# Redesigning a 73-residue minibinder against GMP synthase

## The starting design

The target is GMP synthase from Gammaproteobacteria, an enzyme of guanine nucleotide synthesis; the chain used here may be only one of its domains. The binder is a 73-residue minibinder. Every structure below is a computed model, and every reported gain, loss or unchanged result is likewise a computational estimate, not a measurement.

Target sequence: MNIGVLQADSVREEFQADHGDYPDMFGYMLKRAGLLVLGEPIDIANYNVIEDEYPRHLDECDGYIITGSRQSVYDDEPWIHRFREFLTELHAAKKKLVGICFGHQLIAEALGGKTARAKVGWGVGVHRNNIVQMKDFMQPPLANYSVIVSHQDQVTRLPAEAELLASSDFCPNSMYQIGDHILSIQGHPEFSKDYSRALIELRRGIIGETVYKRAIRSLDEEIHNRILANWIVRFIVGWH

Starting binder sequence: MSELDEEEKAALLEALRETRKKIKPGKPSKDALLILALLDVFDSGEVESEEDWERYFQLARQALKDFEEERKR

Co-folded model of the target and the binder:
């Protein structure tokens, strides 16, 4: 199995020595999940869409996953406009596609939904989400999950054809599905707690002391990032 | 027979853990990422069948070999 990582940003340079870049984080996550779900490692192909790197043919990969980004999906950037067009091509071809954070928001924006700056502020640390619709790929099943989050924006309106899969009071549209081929998650199953802590510390002044202290404390909670990674791989393989 | 098999499993896990100490953080190679993923799978307790254990054992041996060849360059 070969998964294309659609890289929409890079980890800050000062953090890459300890934590890697997005291709490294997604590569580790998907290889581990591939071993558990498929009994073999997943091959990774990286495409830096900011640098205009795209697959020459949609069938180069068995599925695609979109990384996070510090950009907002509504920013007027040529690479974002082209990326939205590419997502509509993947959707029209029914190619397996997973969106993470920025990718979650971009899929919604590209397919008739809406993303906006969240009035509730920054989502950082560990957030709990309730599963509102169980699907076969959710193995092992959970009634709720906790995942690392890091975002200022949220999907405020789902695309008309989307099915809501998970929700929280903070982020009502935290996981959704479109057809059998698109899965979209606001959280970061590819983040470690150590990386999340580094980001929270860096952003302390911007997120404010109350959010900072709550976020740091939340990192002591159990996370289900690894189960979500298994769900992602099961979704890409199909109905498992 | 099973004591020898358990000794081989223990030796592999030790080799993976010692190799992890040699992996520089940041931009691990493809072989390094696989070693880290395999060690995490073994440590997770999620390897339930002997068939899966044999599969991961062979993958890990090859990954350790590939990583050592990579480091010689």
């Amino acid at each position: 199995m070969n998964i294309g990582v659609l890289q929409a940003d890079s980890v800050r340079e000062e953090f890459q020595a300890d934590h890697g870049d997005y291709p490294d984080m997604f590569g580790y996550m998907l290889k581990r999940a591939g071993l558990l779900v498929l009994g073999e490692p997943i091959d990774i192909a990286n495409y830096n869409v900011i640098e205009d790197e795209y697959p020459r043919h949609l069938d180069e990969c068995d599925g695609y996953i979109i990384t996070g980004s510090r950009q907002s999906v509504y920013d007027d950037e040529p690479w974002i406009h082209r990326f939205r067009e590419f997502l509509t091509e993947l959707h029209a071809a029914k190619k397996k596609l997973v969106g993470i954070c920025f990718g979650h928001q971009l899929i919604a924006e590209a397919l008739g939904g809406k993303t906006a700056r969240a009035k509730v502020g920054w989502g950082v640390g560990v957030h709990r989400n309730n599963i509102v619709q169980m699907k076969d790929f959710m193995q092992p099943p959970l009634a709720n999950y906790s995942v690392i989050v890091s975002h200022q924006d949220q999907v405020t309106r789902l695309p008309a054809e989307a099915e809501l899969l998970a929700s929280s009071d903070f982020c009502p549209n935290s996981m959704y599905q479109i057809g059998d081929h698109i899965l979209s998650i606001q959280g970061h199953p590819e983040f470690s707690k150590d990386y999340s802590r580094a980001l929270i510390e860096l952003r302390r002044g911007i997120i404010g002391e109350t959010v900072y202290k709550r976020a740091i404390r939340s990192l002591d909670e159990e996370i289900h990032n690894r189960i979500l990674a298994n769900w992602i791989v099961r979704f890409i393989v199909g109905w498992h | 027979m099973s004591e020898l098999d358990e000794e081989e499993k223990a030796a592999l896990l030790e080799a993976l853990r010692e190799t992890r100490k040699k992996i520089k953080p940041g931009k691990p190679s493809k072989d390094a990422l696989l070693i880290l993923a395999l060690l995490d799978v073994f440590d997770s307790g999620e390897v339930e069948s002997e068939e899966d254990w044999e599969r991961y054992f062979q993958l890990a041996r090859q990954a350790l070999k590939d990583f050592e060849e990579e480091r010689k360059r």

The binder's second helix supplies most of the modelled interface. Its Leu33, Leu34, Leu36, Ala37, Leu38 and Val41 lie against target residues Tyr28, Lys31, Arg32, Leu35, Leu36 and Pro41. On the same helix, Asp40 hydrogen bonds to target Tyr28 and forms salt bridges with target Arg32 and Arg226. In the loop before this helix, Gly26 makes a backbone hydrogen bond with target Ala17, and Pro28 sits against target Asp24. In the loop after it, Glu46 pairs with target Arg32. The third helix adds Arg55, Tyr56 and Leu59, near target Leu35, Gly39 and Pro41.

Each design below changes the parent sequence, meaning the best design so far. Mutations are carried forward only when the prediction improves.

## R55M

Arg55, on the binder's third helix, rests against target Gly39. The mutation replaces its long, charged side chain with an uncharged one of moderate length.

This design comes out behind the parent sequence in the prediction. Met55 still touches Gly39, while binder Ala37 loses its contact with target Tyr28. These contacts explain little; the lost positive charge may contribute.

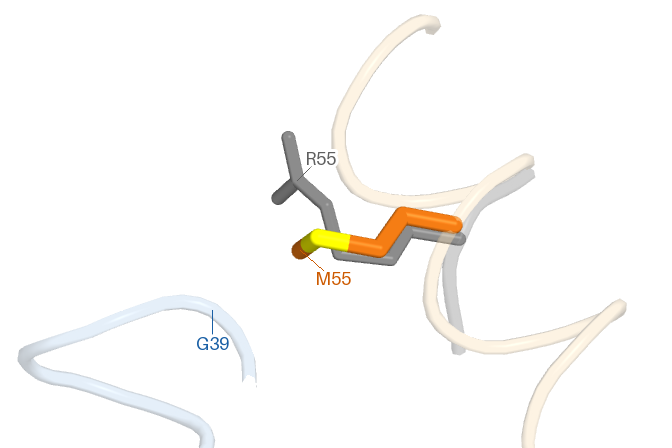
Close-up of R55M beside target Gly39, with the old side chain in gray, the new one in orange and the target in blue. The close-ups each come from a single predicted structure, whose polar contacts are dashed; only those that persist from model to model count as bonds in the text.

## K30P

Lys30 lies near the start of the second helix and only grazes target Lys31. Proline removes its charge and its flexible chain.

Predicted affinity is essentially unchanged, and the parent sequence stays. Pro30 makes the same marginal contact with Lys31, which probably explains why so little shifts.

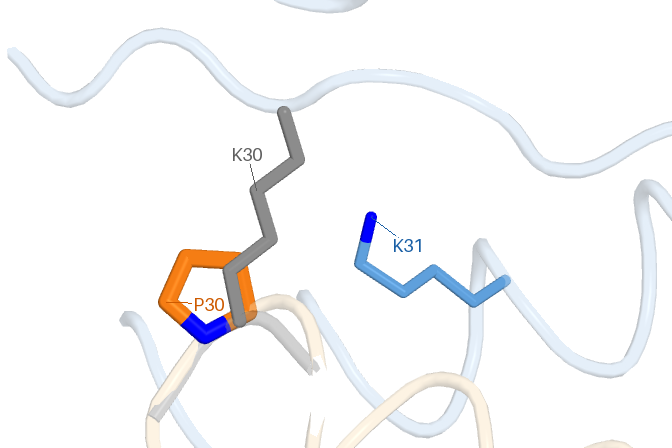
Close-up of K30P near target Lys31.

## L36N/V41F/L59I

Three apolar binder residues change together. Leu36 contacts target Tyr28, Val41 fits against target Leu35 and Leu36, and Leu59 meets target Pro41. Asparagine brings polarity, phenylalanine brings bulk, and isoleucine keeps the size but changes the shape.

By the model, this design is far less likely to bind. The complex is not placed reliably, so no new contacts can be read. Polar Asn36 is a poor match for an apolar surface, though the three mutations cannot be separated here.

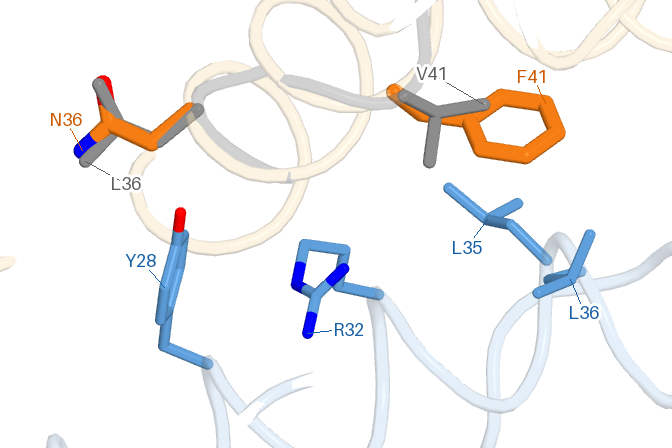
Close-up of L36N and V41F with target Tyr28, Arg32, Leu35 and Leu36.

## L38E

Leu38, on the second helix, sits against target Leu35. The single mutation puts a negative charge there.

Computed binding goes down sharply, and the model no longer settles on a dependable arrangement. Placing a charged group against an apolar leucine is the likely cause.

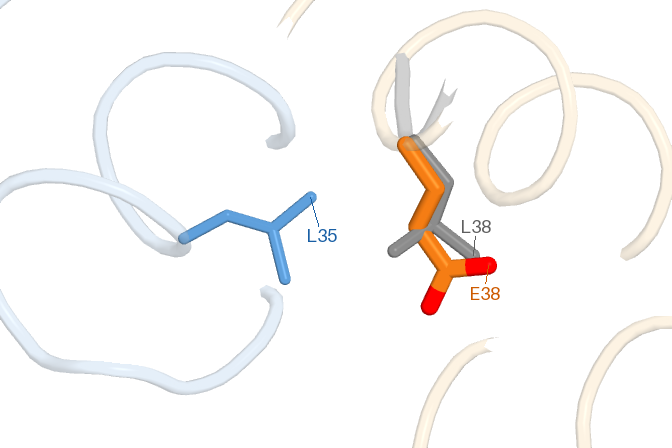
Close-up of L38E with target Leu35.

## K30Y/V41I/R55E

Lys30 grazes target Lys31, Val41 lies against target Leu35 and Leu36, and Arg55 touches target Gly39. The mutations introduce an aromatic ring, a slightly larger aliphatic chain and a reversed charge.

The result is a large predicted loss. Tyr30 gains contact with Lys31 and a hydrogen bond to target Asp43, and Ile41 also reaches Arg32. Glu55, however, hardly meets Gly39, and binder Ala37, Asp40 and Tyr56 each lose a packing contact. The charge reversal at 55 may contribute, but the design does not isolate it.

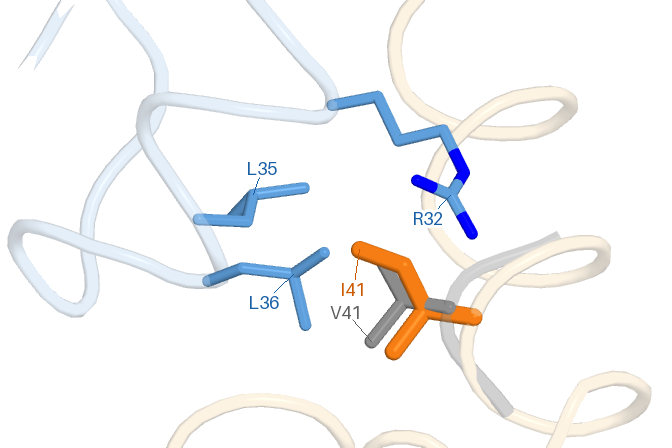
Close-up of V41I with target Arg32, Leu35 and Leu36.

## L59I

Leu59, on the third helix, contacts target Pro41. This mutation, one of the three in the earlier L36N/V41F/L59I design, is now made alone.

The design comes out ahead in the prediction, and L59I joins the parent sequence. Ile59 touches target Leu35 as well as Pro41, and binder Leu33 gains contact with target Gly27. The branched side chain probably suits this apolar patch better.

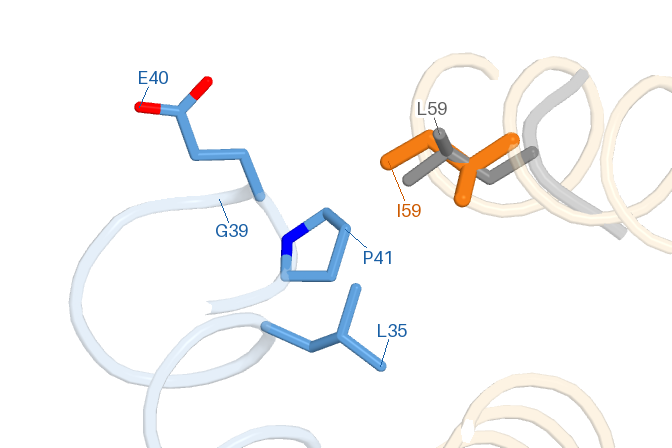
Close-up of L59I with target Leu35, Gly39, Glu40 and Pro41.

## P28K

Pro28, in the loop leading into the second helix, packs against target Asp24. Lysine is longer, flexible and positively charged.

Predicted affinity increases by a large margin, so P28K is carried forward. The backbone of Lys28 now hydrogen bonds to Asp24, and neighbouring Lys27 also packs there. Replacing proline, whose ring limits backbone hydrogen bonding, is a plausible reason.

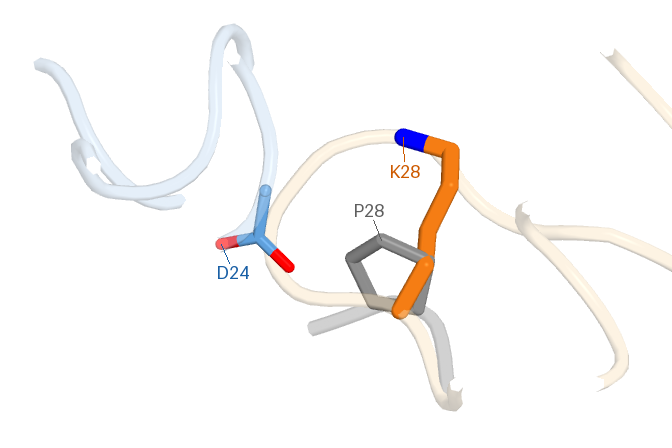
Close-up of P28K with target Asp24.

## L34A/A37T/E46R

Leu34 meets target Pro41; Ala37 nestles among target Tyr28, Lys31 and Arg32; Glu46 lies against target Leu36. The mutations shorten the first side chain, add a polar group to the second and reverse the charge of the third.

This design falls far behind in the prediction, without a trustworthy placement to inspect. Arg46 would put positive charge in a region containing target Arg32, a possible source of repulsion, but the loss cannot be assigned to one mutation.

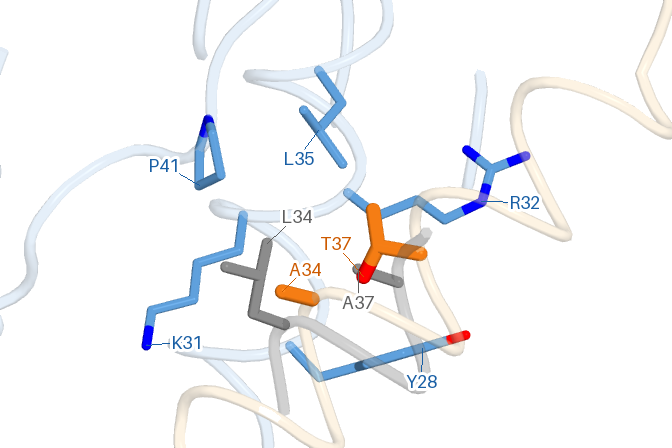
Close-up of L34A and A37T with target Tyr28, Lys31, Arg32, Leu35 and Pro41.

## G26R/D40S/V41I

Gly26 has its backbone hydrogen bond with target Ala17. Asp40 hydrogen bonds to target Tyr28 and pairs with target Arg32 and Arg226, while Val41 sits against target Leu35 and Leu36. The mutations add a long positive chain, remove a negative charge and enlarge an aliphatic residue.

There is a predicted gain, and all three mutations enter the parent sequence. Arg26 forms a salt bridge with target Glu13 and a hydrogen bond to target Gln16. Ser40 hydrogen bonds to Tyr28, Arg32 and Arg226 without the salt bridges, and Ile41 extends to Arg32. The new charge pairing at 26 is a likely help, though the mutations' shares are unknown.

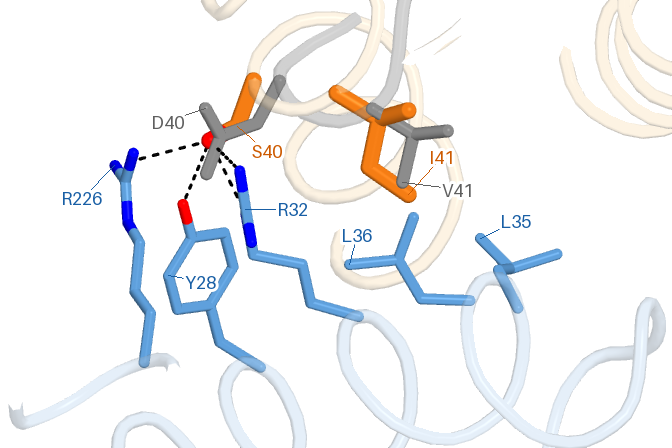
Close-up of D40S and V41I with target Tyr28, Arg32, Leu35, Leu36 and Arg226.

## K28M/D31N/E50D

The backbone of Lys28 hydrogen bonds to target Asp24. Asp31, on the second helix, and Glu50, on the third, have no lasting contact with the target.

Computed binding holds level, so the parent sequence stands. Met28 keeps the backbone hydrogen bond and adds packing against Asp24; positions 31 and 50 remain clear of the target. This suggests that the lysine's charge is not essential at 28.

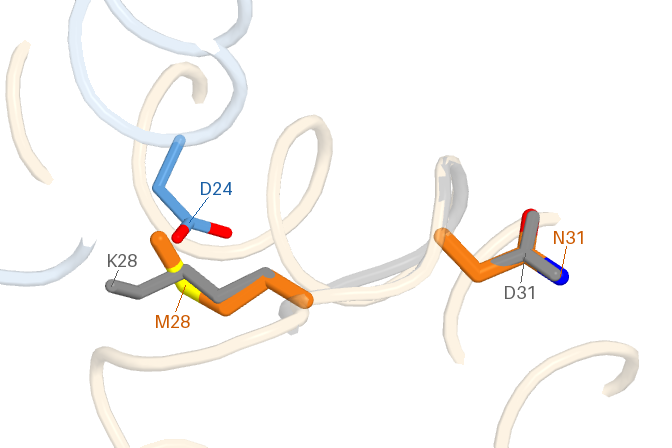
Close-up of K28M and D31N with target Asp24.

## S40E

Ser40 hydrogen bonds to target Tyr28, Arg32 and Arg226. Glutamate is larger and negatively charged, opposite to the two arginines.

Even so, this design is less likely to bind, by the model. Glu40 forms salt bridges with both arginines and keeps a hydrogen bond to Tyr28. The contacts do not explain the loss; they show only that added charge pairing need not improve the prediction.

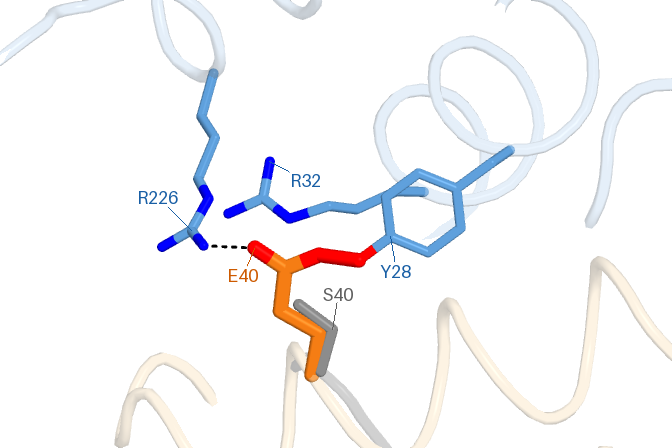
Close-up of S40E with target Tyr28, Arg32 and Arg226.

## K27G/K28M/F42L

Lys27 and Lys28 both hydrogen bond to target Asp24 through their backbones. Phe42, on the second helix, makes no stable target contact.

The prediction registers no real difference, and the mutations are not kept. Gly27 and Met28 preserve both backbone hydrogen bonds, while Leu42 stays away from the target. Some packing by binder Pro25, Ser40 and Glu46 is lost, yet the total holds, perhaps because the backbone bonds do not need the lysine side chains.

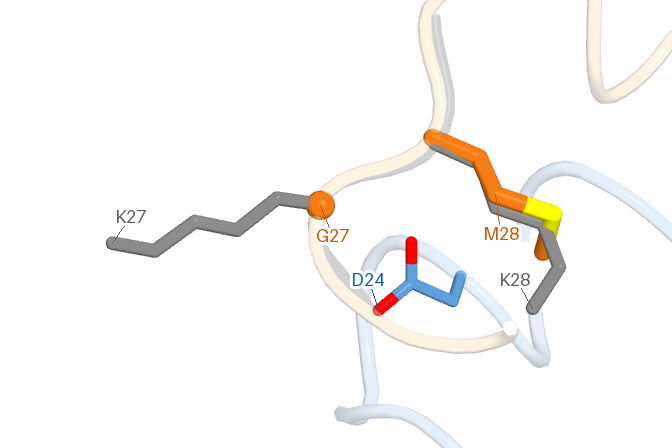
Close-up of K27G and K28M with target Asp24.

## D5S

Asp5 lies near the binder's start, away from the target. Serine is smaller and uncharged.

Predicted affinity stays about where it was, leaving the parent sequence in place. Ser5 also has no target contact, which fits the result. Lys28 gains packing against target Asp24, with no evident benefit.

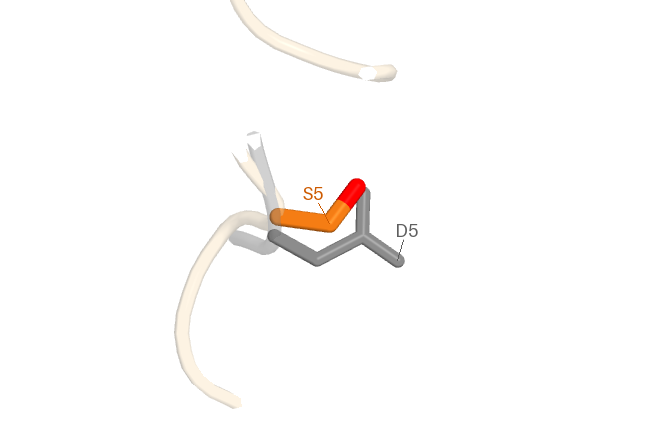
Close-up of D5S, where no target residue is close enough to be drawn.

## R26Q/K27L/E46A

Arg26 pairs with target Glu13 and hydrogen bonds to target Gln16. Lys27 bonds to target Asp24 through its backbone, and Glu46 forms a salt bridge with target Arg32. The mutations remove all three side-chain charges.

Computed binding drops steeply. Gln26 has only a slight contact with target Ala17, Leu27 has no stable contact, and Ala46 scarcely reaches target Leu36. The backbone hydrogen bond from Lys28 to Asp24 disappears too. Losing two salt bridges probably hurts, but the contributions remain mixed.

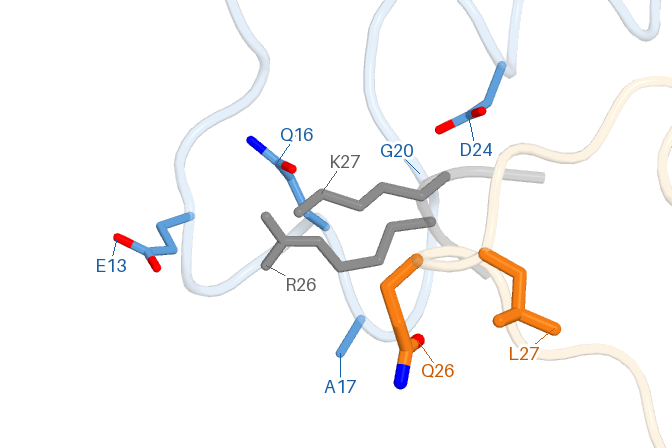
Close-up of R26Q and K27L with target Glu13, Gln16, Ala17, Gly20 and Asp24.

## L33F/I41S/E46R

Leu33 sits among target Asp24, Gly27, Tyr28 and Lys31. Ile41 covers target Arg32, Leu35 and Leu36, and Glu46 pairs with Arg32. The mutations bring a bulky ring, a small polar group and a reversed charge.

A severe predicted loss follows, and the model gives no reliable interface to examine. Serine offers less apolar surface at 41, and arginine cannot replace glutamate's salt bridge with Arg32. Either could matter; neither is isolated.

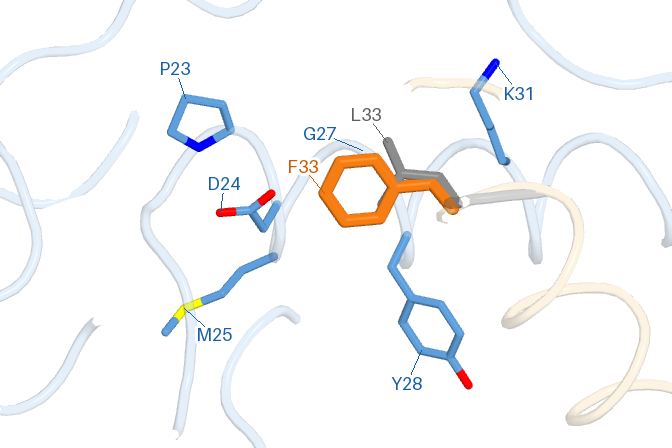
Close-up of L33F, laid onto the earlier design's pose, with target Pro23, Asp24, Met25, Gly27, Tyr28 and Lys31.

## L33P/S40R/I41L

Leu33 contacts target Asp24, Gly27, Tyr28 and Lys31; Ser40 hydrogen bonds to target Tyr28, Arg32 and Arg226; Ile41 lies against target Arg32, Leu35 and Leu36. Proline, arginine and leucine replace them.

By the model, binding becomes much less likely. Pro33 keeps only Gly27 and Lys31, and Leu41 loses Arg32. Arg40 packs against Tyr28 but lies near Arg226, where like charges should repel. Arg26 also loses its polar contacts with Glu13 and Gln16, so no single mutation can be blamed.

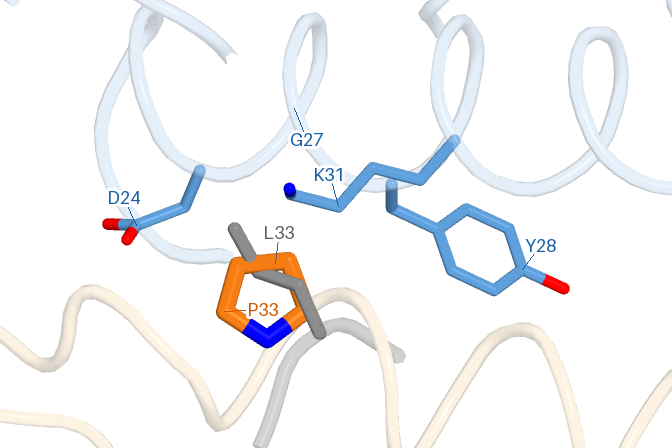
Close-up of L33P with target Asp24, Gly27, Tyr28 and Lys31.

## P25N/L34V/A37G

Pro25 rests on target Ala17 and Asp18, Leu34 on target Leu35 and Pro41, and Ala37 on target Tyr28, Lys31 and Arg32. The mutations make the first residue polar and trim the other two.

This design comes out far behind in the prediction, with no dependable placement. Smaller side chains at 34 and 37 offer less contact surface, a possible but unseparated cause.

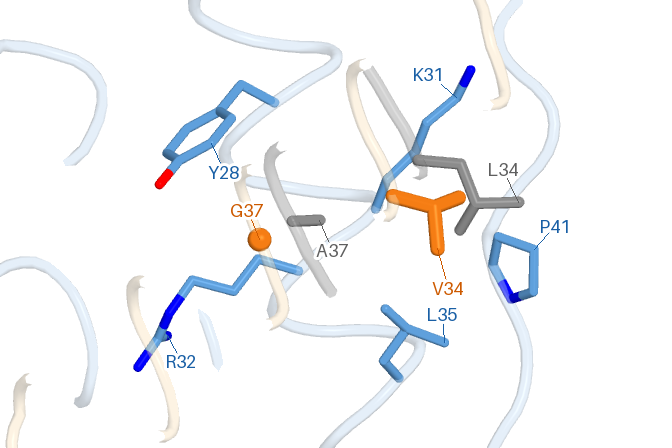
Close-up of L34V and A37G with target Tyr28, Lys31, Arg32, Leu35 and Pro41.

## R20K/I41V/Y56F

Arg20, on the first helix, has no stable target contact. Ile41 covers target Arg32, Leu35 and Leu36. Tyr56 packs against target Leu35 and hydrogen bonds to its backbone.

The prediction is nearly unchanged, and the parent sequence remains. Val41 keeps Arg32 and Leu36 but loses Leu35. Phe56 gives up the hydrogen bond yet still packs on Leu35 and gains Gly39. Retained apolar and aromatic contact may explain the tolerance.

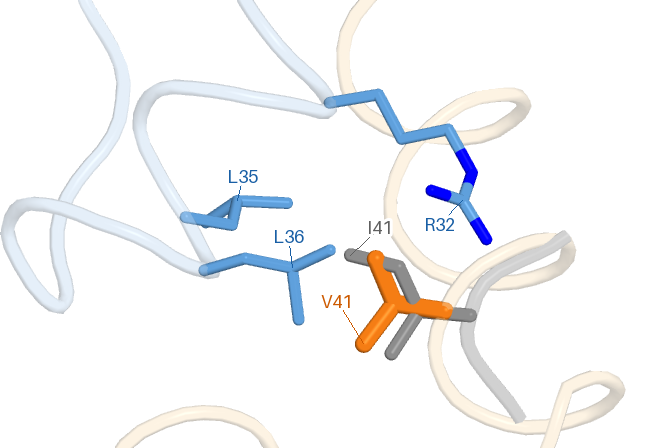
Close-up of I41V with target Arg32, Leu35 and Leu36.

## The best design

The best design overall is the starting sequence with G26R/P28K/D40S/V41I/L59I. It has a large predicted gain over the start and a confidently modelled interface.

Final binder sequence: MSELDEEEKAALLEALRETRKKIKPRKKSKDALLILALLSIFDSGEVESEEDWERYFQIARQALKDFEEERKR

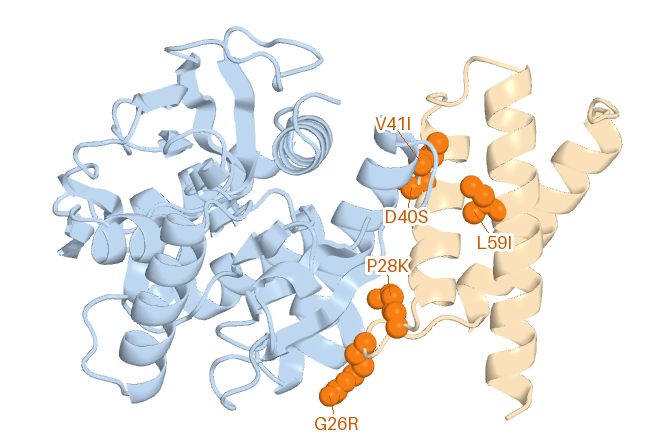
The whole final complex, with the target in pale blue, the binder in pale orange and the side chains that differ from the start as orange spheres.

## What this target wants from a binder

The predictions favor an apolar second helix against target Tyr28, Lys31, Leu35, Leu36 and Pro41. Leu38 has the clearest support, since glutamate alone there is very costly. Keeping Leu33, Leu34, Leu36 and Ala37 is also favored, although their replacements were tested only in combinations. Position 41 appears to accept valine or isoleucine. On the third helix, isoleucine is favored over leucine at 59 and arginine over methionine at 55, while tyrosine or phenylalanine seems acceptable at 56.

Around the apolar core, polar groups need to match their partners. Arg26 suits target Glu13 and Gln16, and Glu46 suits target Arg32, though neither was tested alone. At 40, serine is favored over glutamate despite the nearby arginines. At 28, the predictions favor a residue other than proline; lysine and methionine both keep the backbone hydrogen bond to target Asp24.

The predictions advise against charge facing target Leu35 and, more tentatively, against positive charge at 40 or 46, near target arginines. Positions away from the target, such as 5, appear tolerant and offer little predicted gain.